Target, the divalent-cation tolerance protein CutA from Desulfocurvibacter africanus: MSLATLYVTTPTKADAERIARALLEKRLVACANILEGCTSLYWWDGQIQSDQECVMICKTQMRLVTQAAAFIEELHPYDVPCVTAMPILKAGRKYSEWVTAETAQPGDTMV

Starting binder, a nanobody of 116 residues: EVQLVESGGGLVQAGGSLRLFCAASGFTVSSYNMAWLRQAPGKRREWVALIETDGSTNYADSVKDRFTISRDNAKNTVSLQMNSLKPEDTAIYFCARRLGRGYDLWGQGTQVTVSS

This is the structural model for those sequences.
Amino acid sequence: MSLATLYVTTPTKADAERIARALLEKRLVACANILEGCTSLYWWDGQIQSDQECVMICKTQMRLVTQAAAFIEELHPYDVPCVTAMPILKAGRKYSEWVTAETAQPGDTMV
Amino acid sequence: EVQLVESGGGLVQAGGSLRLFCAASGFTVSSYNMAWLRQAPGKRREWVALIETDGSTNYADSVKDRFTISRDNAKNTVSLQMNSLKPEDTAIYFCARRLGRGYDLWGQGTQVTVSS
């Protein structure tokens, strides 16, 4: 089963936790890692801006990336949120099976 | 409850001046990057000026050297001094609070009309 990482930045840890819990409750991700202390530099209105942000990193199945990303964008407080995905080249067998099991969707064949 | 309320708009002749005010409640303006934007009839909303938490200011090219954004921390207000006004400056002016790549709080806007 192909896996993916979602990479998301949020303005606060509370925003990251709120979004992470909503994703987990819908089984759109198996886990979320939340890292504080991100200094973000970026272009906005012709100026380089600097923010302190949190990074939220989630693991899920590749087939769920589009749905998970759309849901994150819906909940995100920014106008232009950073929501990106990267394929996972390789994961350990037990971890891969766990991610797949915890992200089973309604209508999936449960075995 | 957090909110922004603009005031000071009106009708002015070309070459004239106006000062807009943005009163904030429920938060401290000096803790956020604050902006003025405007929307002319039939056009998209455009950024005009920014004041950052450290007091640094930036302006759109179309208003540079004519407009000045400033902050009064004691009154919890942001203002926009608009000099040498042109008919092209006619718009609804909005005060907004920055949140990362966007704005999370907007005033209702104040109309500025510059007659030829």
């Amino acid at each position: 089963m192909s896996l993916a990482t979602l990479y998301v930045t949020t303005p606060t840890k509370a925003d990251a936790e709120r979004i992470a819990r909503a994703l987990l409750e819908k089984r759109l991700v198996a886990c979320a890692n939340i890292l504080e202390g991100c200094t973000s530099l970026y272009w906005w209105d012709g100026q380089i801006q600097s923010d302190q942000e949190c990074v939220m990193i989630c693991k899920t199945q590749m087939r769920l990336v589009t749905q998970a990303a759309a849901f994150i964008e819906e909940l995100h407080p920014y106008d232009v949120p950073c929501v990106t995905a990267m394929p996972i080249l390789k994961a350990g067998r037990k971890y891969s099976e766990w991610v797949t099991a915890e992200t089973a969707q309604p209508g999936d064949t449960m075995v | 409850e957090v909110q922004l309320v603009e005031s000071g708009g009106g009708l002015v002749q070309a070459g004239g001046s106006l000062r807009l005010f943005c009163a904030a409640s429920g938060f401290t303006v000096s803790s956020y990057n604050m902006a003025w934007l405007r929307q002319a009839p039939g056009k998209r909303r455009e950024w005009v000026a920014l004041i950052e938490t450290d007091g640094s200011t930036n302006y759109a090219d179309s208003v540079k050297d004519r407009f000045t954004i400033s902050r009064d921390n004691a009154k919890n207000t942001v203002s926009l001094q608009m000099n040498s006004l042109k008919p092209e400056d006619t718009a609804i002016y909005f005060c907004a609070r920055r949140l990362g790549r966007g704005y999370d709080l907007w005033g209702q806007g104040t109309q500025v009309t510059v007659s030829s």

The site on CutA comprises strand residues T9, Y42, W44, Q47, I48, Q49, D51 and E53, and loop residues P11, D45, G46, P77, Y78, D79, V80 and C82. Numbering is sequential along each chain and follows no antibody scheme. All structures and binding effects described here are computed, and none is measured.

The starting binder engages the site mainly through CDR3 residues R98, L99, G100, R101 and Y103. Binder framework residue W47 also lies against target D45, and CDR2 residue N58 against target Q47. Each candidate is made from the working design, the best so far, and its replacements are kept only if it improves on that design.

Following E52R + D104M, the target is predicted to be bound worse than by the working design. In CDR2, binder E52 has no stable contact with the target, whereas R52 forms a hydrogen bond to target Q49. Binder position 104, in CDR3, makes no lasting contact as either residue. The added bond does not explain the decline, and this candidate cannot separate the two replacements.

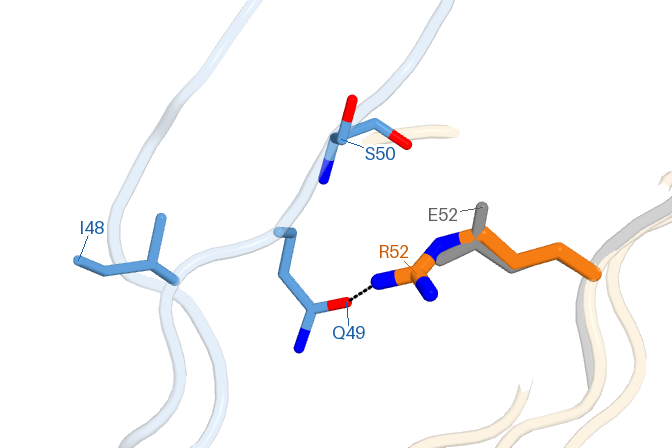
E52R near target I48, Q49 and S50, with the old binder laid onto the new pose, the old side chain gray, the new one orange and target residues blue. The close-ups each come from a single predicted structure, whose polar contacts are dashed; the text follows the consensus of the predictions, so the two can differ.

For D104M alone, predicted affinity declines from the working design. Neither side chain engages the target, and the only contact change is new packing of binder R98 against target Q49. The contacts offer no explanation, although the aspartate may help to shape CDR3. This replacement could account for the previous result as well.

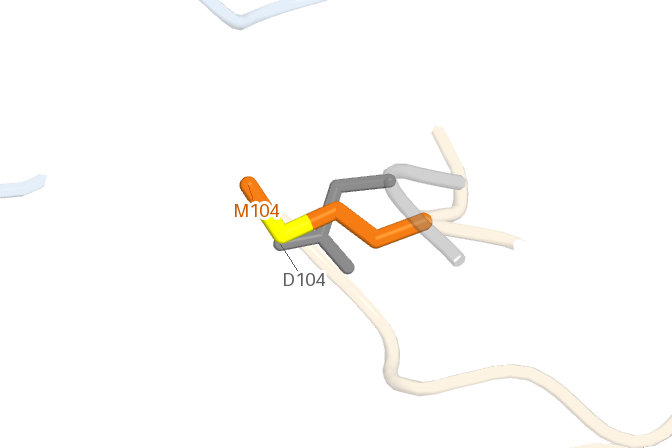
D104M, with no target residue close enough to be drawn.

The next candidate carries N33D + L50P. Its predicted affinity improves, and it becomes the working design. Binder position 33, in CDR1, only grazes target Q49 before and after. In CDR2, L50 also just reaches that glutamine, whereas P50 packs against target D45.

Neighboring binder residues gain contacts too: W47 packs against target G46, E52 hydrogen-bonds to target Q49, and N58 bonds to the backbone of target D45. The compact proline may let this face sit closer to the target's D45–G46 turn, but neither replacement can be credited separately.

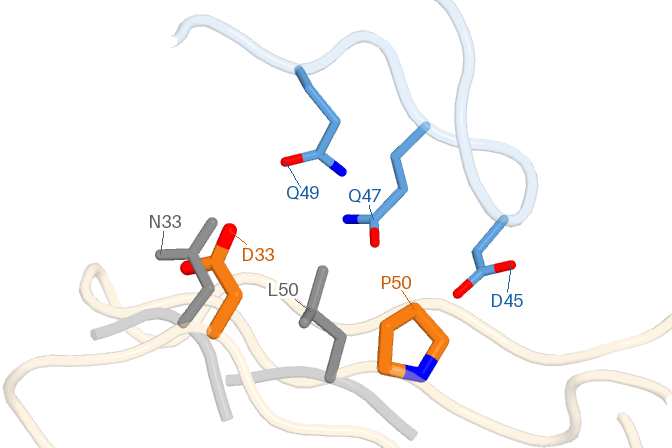
N33D + L50P with target D45, Q47 and Q49.

Following E52R, the target is predicted to be bound better than by the working design, and the replacement is carried forward. Binder E52 hydrogen-bonds to target Q49. R52 instead packs against target Q47 and bonds to both that residue and the backbone of target I48, while binder R98 loses its bond to target Q49.

Arginine's length and hydrogen-bond donors plausibly suit this exposed strand, and its charge may be welcome near an acidic site. The earlier candidate containing E52R also carried D104M and lacked N33D + L50P, so either difference could explain the contrast.

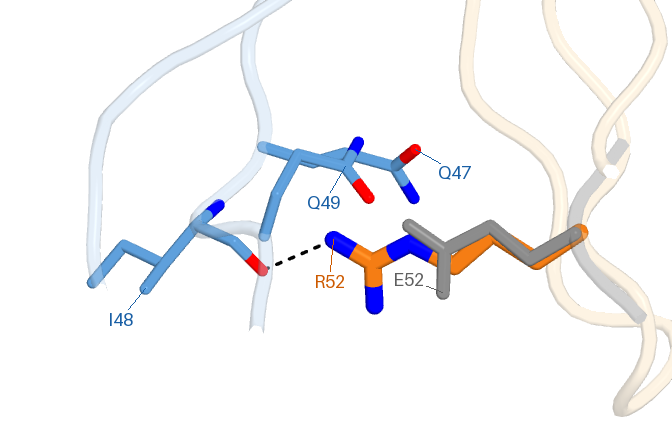
E52R with target Q47, I48 and Q49.

With G100F, computed affinity falls below that of the working design. Binder G100, in CDR3, makes only glancing contact with target Y42, W44, D51 and Y78. F100 packs against target P11, D51, E53 and Y78, so more contact brings no benefit here. The ring may shield the acidic groups from water without offering them a partner, or the loop may need glycine's backbone freedom.

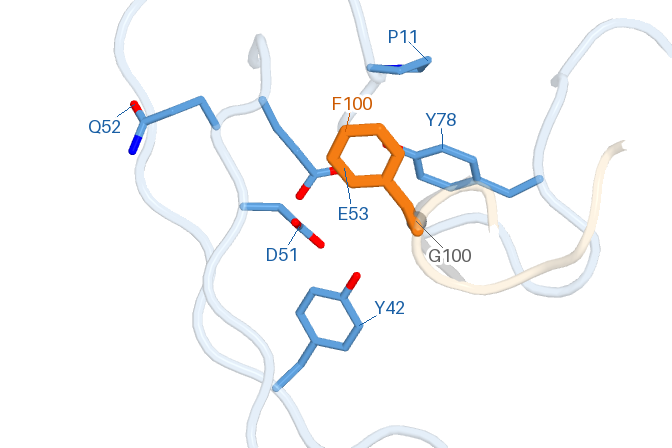
G100F with target P11, Y42, D51, E53 and Y78.

P50S is next, and predicted affinity for the target worsens. Binder S50 hydrogen-bonds to target D45, where the proline packs. Binder R52 gains a bond to target Q49, but binder Y103 loses one to target W44. A hydroxyl that is equally well satisfied by water may be a poor exchange for the shape and rigidity of the proline ring.

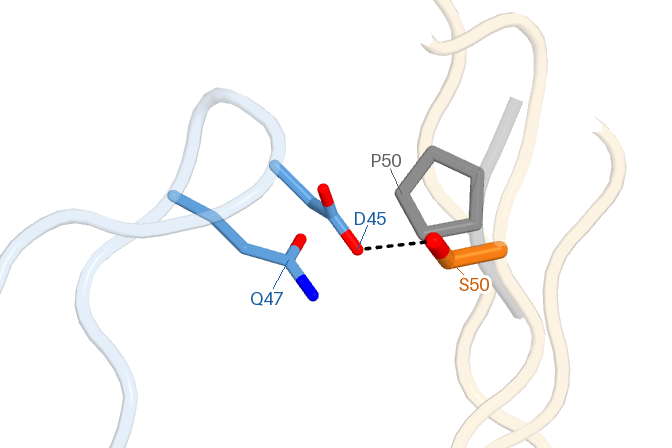
P50S with target D45 and Q47.

Following L99K + G100P, the target is predicted to be bound far worse than by the working design. Binder L99 packs against target P11, P77 and Y78, a largely nonpolar patch, whereas K99 offers only a hydrogen bond to the P77 backbone. Binder P100 rests against target D51.

Binder R98 loses its hydrogen bond to target Y42, its packing on W44 and its salt bridge with D51, and pairs instead with target D45 and Q47. Binder R52 gains a bond to target Q49. Lost nonpolar packing and a constrained loop could both contribute.

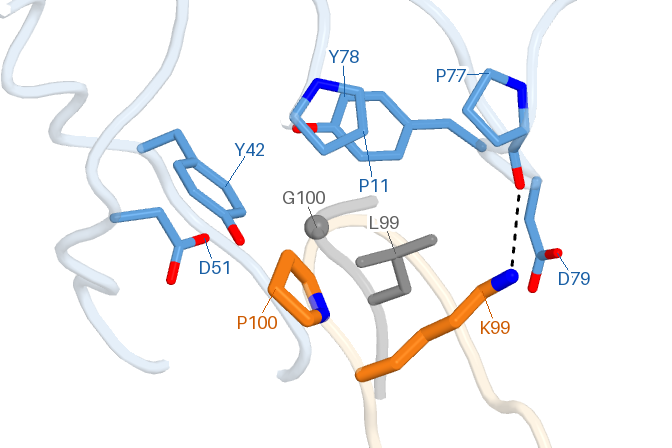
L99K + G100P with target P11, Y42, D51, P77, Y78 and D79.

For R52K + G100P, predicted affinity shows a large decline. The complex cannot be modelled reliably, so the new contacts are unknown. Lysine lacks the guanidinium with which binder R52 can bridge target Q47 and I48, and proline restricts the CDR3 backbone. Both candidates containing G100P fare badly, which casts suspicion on it without isolating it.

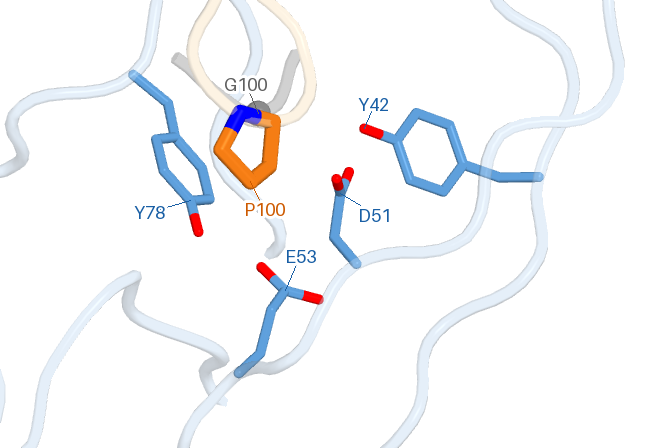
G100P with target Y42, D51, E53 and Y78.

The following candidate introduces G100Q + G102S, and predicted affinity worsens greatly. Both binder glycines touch the target only lightly, G102 at target W44 and D79. Binder Q100 packs against target P11, D51 and Y78 and bonds to the backbone of target Q52, while binder S102 packs against target Y78.

Meanwhile, binder L99 loses target Y78, and binder R101 loses its packing on target V80 and its side-chain bond to that residue's backbone. The added side chains appear to make their contacts at their neighbors' expense.

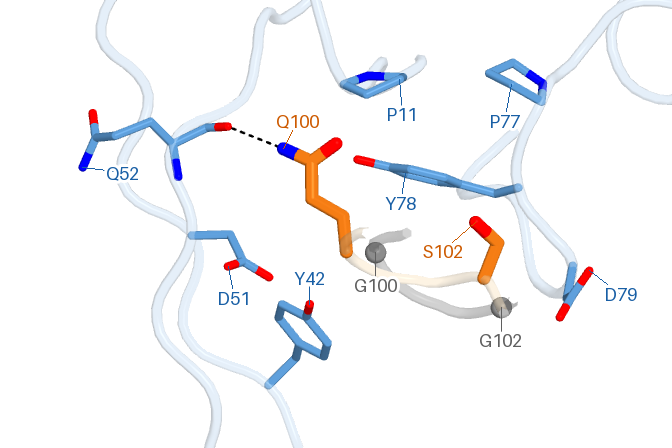
G100Q + G102S with target P11, Y42, D51, Q52, P77, Y78 and D79.

Following G102N alone, the target is expected to be bound far worse than by the working design. Binder N102 packs against target Y78 and hydrogen-bonds to the backbone of target P77. Binder L99 again loses target Y78, and binder R101 loses its bond to target T9 and its backbone pairing with target V80. Serine and asparagine at position 102 are accompanied by similar losses, which suggests that a side chain here keeps the loop from seating fully.

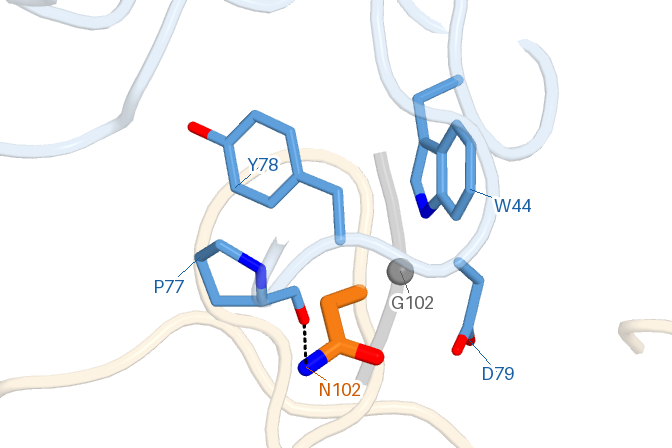
G102N with target W44, P77, Y78 and D79.

With R101Q, modelled affinity declines from the working design. Binder R101 is the most extensively engaged CDR3 residue. It packs against target Y42, W44, Y78 and V80, forms a salt bridge with target E53, and hydrogen-bonds to target T9 and the V80 backbone. Its own backbone pairs with that of target D79 and V80.

Binder Q101 keeps the backbone pairing and most of the packing, but loses the salt bridge, the side-chain hydrogen bonds and target Y78. The shorter, neutral side chain seems to fit the aromatic pocket without satisfying its polar groups.

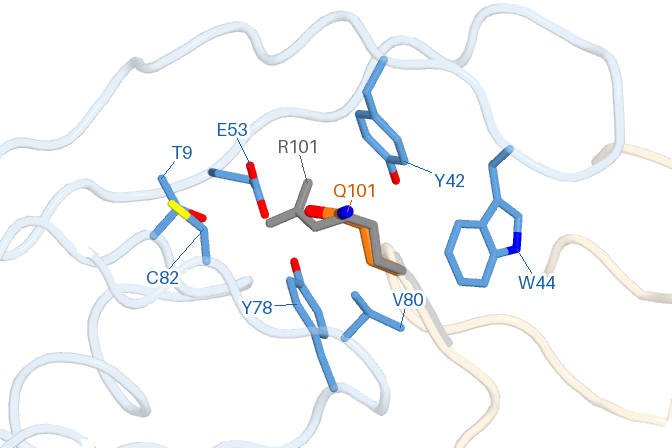
R101Q with target T9, Y42, W44, E53, Y78, V80 and C82.

R98I follows, and predicted affinity is much reduced. Binder R98 lies against target W44, hydrogen-bonds to target Y42 and forms a salt bridge with target D51. I98 merely brushes target W44, D45 and Q49, and binder Y103 loses its bond to target W44. A short, branched hydrocarbon evidently cannot replace a side chain that both covers the indole and reaches the polar groups beyond it.

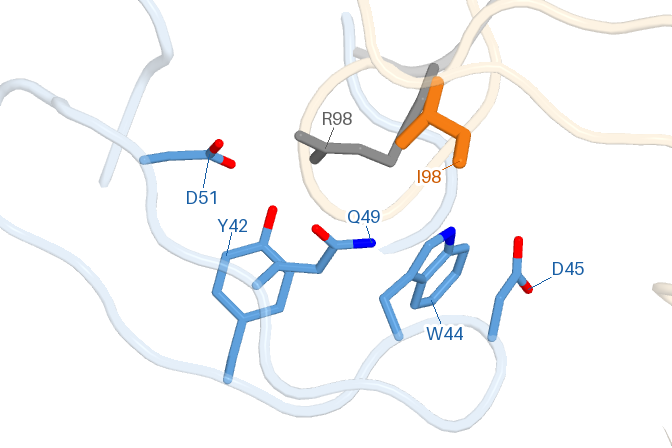
R98I with target Y42, W44, D45, Q49 and D51.

Following P50T, the target is predicted to be bound worse than by the working design. Like serine, binder T50 trades packing on target D45 for a hydrogen bond. Binder W47 loses target G46, and binder R52 loses its packing on target Q47 and its bond to the I48 backbone. Both hydroxyl residues fall short, consistent with proline helping to position the surrounding side chains.

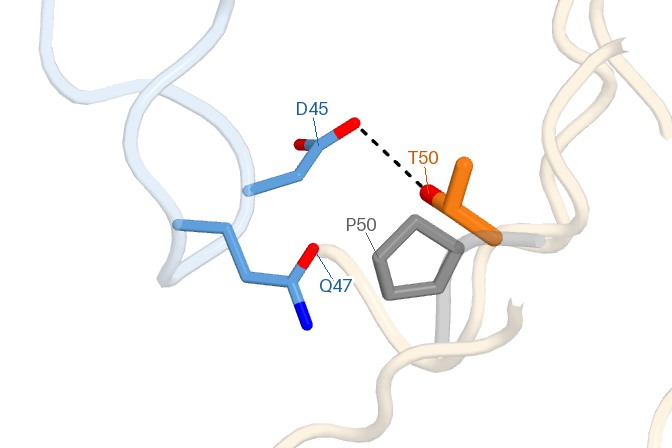
P50T with target D45 and Q47.

For R52Y + L99Y, computed affinity drops far below that of the working design. Binder Y52 still packs against and bonds to target Q47, but exchanges the bond to the target I48 backbone for one to target Q49. Binder Y99 contacts target P11, P77 and Y78, as leucine does, and binder N58 loses its packing on target Q47. These modest changes do not explain so large a decline. Lost charge and added bulk are both possible causes.

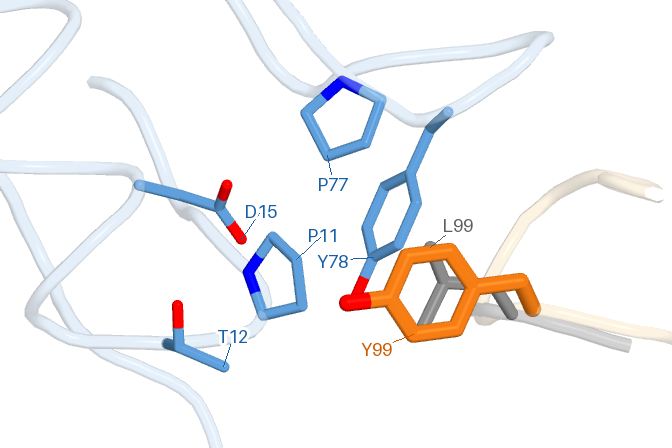
L99Y with target P11, T12, D15, P77 and Y78.

The next candidate carries R98S, and predicted affinity worsens sharply. Binder S98 holds no contact with the target, leaving target Y42, W44 and D51 without the arginine. Binder Y103 again loses its bond to target W44, while binder R52 gains one to target Q49. Nonpolar isoleucine and polar serine both do poorly, which points to arginine's reach and charge, and perhaps to a role in supporting Y103.

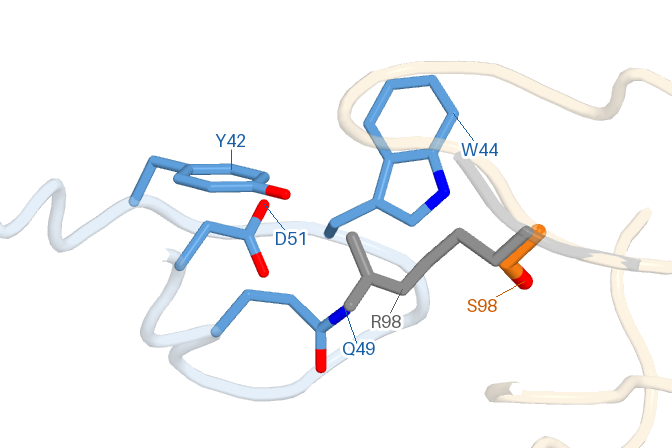
R98S with target Y42, W44, Q49 and D51.

Following G100H + Y103F, the target is predicted to be bound far worse than by the working design. No dependable pose emerges. In the working design, binder Y103 packs against target W44, hydrogen-bonds to target W44 and D45, and bonds through its backbone to target D79. Phenylalanine lacks the tyrosine hydroxyl, and histidine adds bulk where other side chains have fared poorly, but their effects cannot be separated.

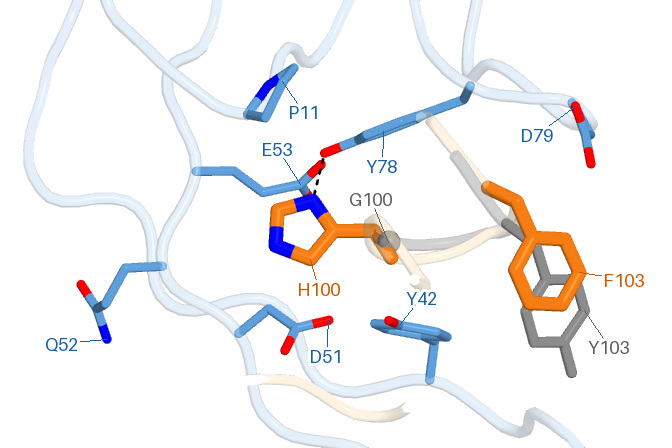
G100H + Y103F with target P11, Y42, D51, Q52, E53, Y78 and D79.

With R52Q + N58Q, predicted affinity declines from the working design. Binder Q52 keeps the packing and hydrogen bond to target Q47 but loses the bond to the target I48 backbone. Binder N58 bonds to the backbone of target D45 and G46 and packs against Q47. The longer Q58 adds packing on target G46 but gives up the D45 bond. Each replacement thus removes a bond to the target's backbone, and either may matter.

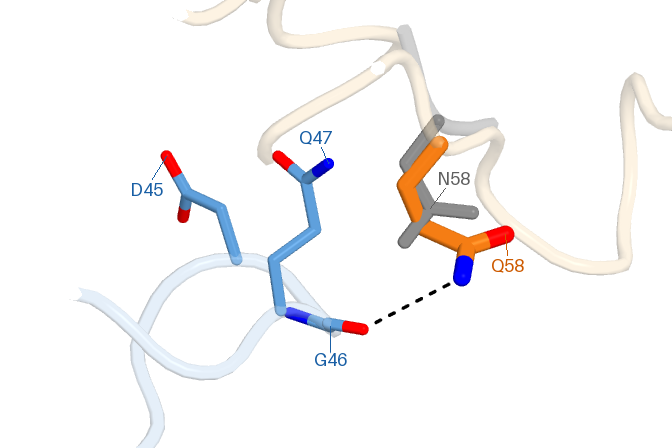
N58Q with target D45, G46 and Q47.

R101E is next, and predicted affinity worsens greatly. The model yields no trustworthy arrangement of the complex. Glutamate at binder position 101 would put negative charge near target E53, where arginine forms a salt bridge, and could not donate arginine's side-chain hydrogen bonds. The decline exceeds that for neutral glutamine, as expected if this pocket prefers positive charge.

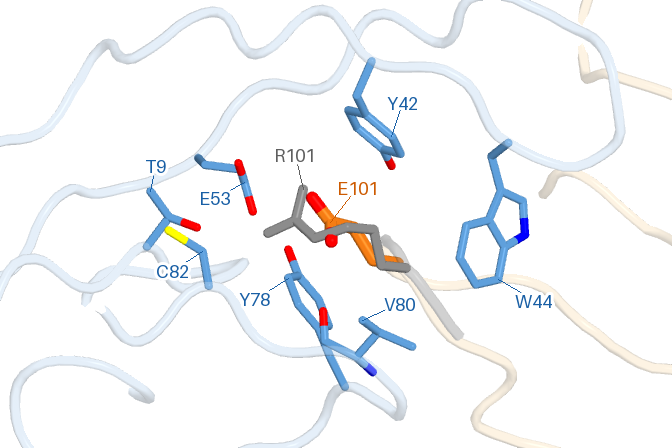
R101E, with the variant laid onto the earlier design's pose, near target T9, Y42, W44, E53, Y78, V80 and C82.

Following P50L + T53S, the target is predicted to be bound far worse than by the working design. Binder position 53, in CDR2, has no stable target contact as either residue. The restored binder L50 leaves target D45 and only skims target Q49. As with P50T, binder W47 loses target G46, and binder R52 loses its packing on target Q47 and its bond to the I48 backbone. Binder N58 gains a bond to target Q47. The pattern supports a role for proline, although T53S may contribute.

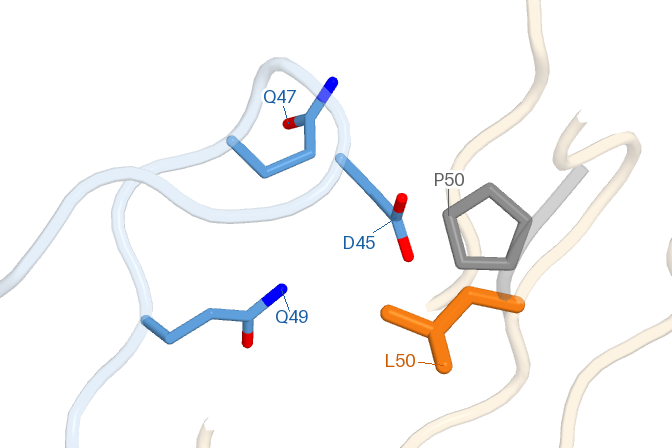
P50L with target D45, Q47 and Q49.

The best design overall carries N33D + L50P + E52R. It is predicted to bind far better than the starting nanobody, and its modelled interface is of moderate confidence.

Final sequence: EVQLVESGGGLVQAGGSLRLFCAASGFTVSSYDMAWLRQAPGKRREWVAPIRTDGSTNYADSVKDRFTISRDNAKNTVSLQMNSLKPEDTAIYFCARRLGRGYDLWGQGTQVTVSS

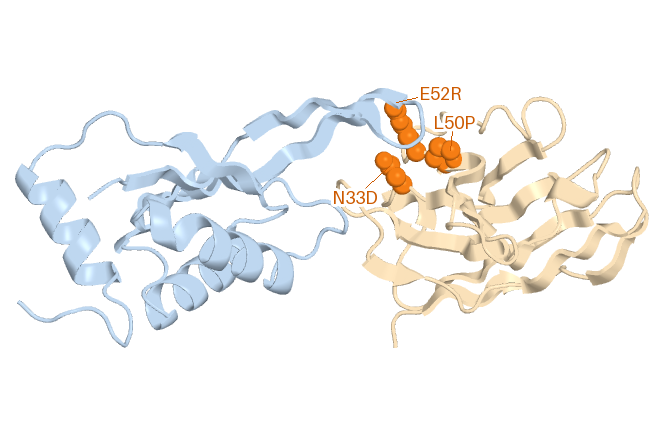
The whole final complex, with the target pale blue, the binder pale orange and side chains that differ from the start as orange spheres.

The predictions favor a binder whose CDR3 presents arginines to the target's aromatic and acidic residues. Binder R101 fills the pocket lined by target Y42, W44, Y78 and V80 and pairs with E53, while binder R98 covers target W44 and reaches Y42 and D51. Glycine is favored at binder positions 100 and 102. Leucine at 99 suits the target's P11, P77 and Y78 patch, and tyrosine at 103 suits target W44 and D45, although neither is varied alone.

Along target residues D45 to I48, the predictions favor a compact proline at binder position 50 and a long, positively charged hydrogen-bond donor, arginine, at 52. Binder W47, N58 and the backbone of T57 complete this face. D33 is retained without separate evidence of benefit, and aspartate is preferred to methionine at binder position 104 despite making no stable contact.

The predictions disfavor shortening or neutralizing either CDR3 arginine, reversing the charge at 101, adding side chains at 100 or 102, and placing serine or threonine at 50. On this target, a new contact is often a poor trade when it disturbs those already made by its neighbors.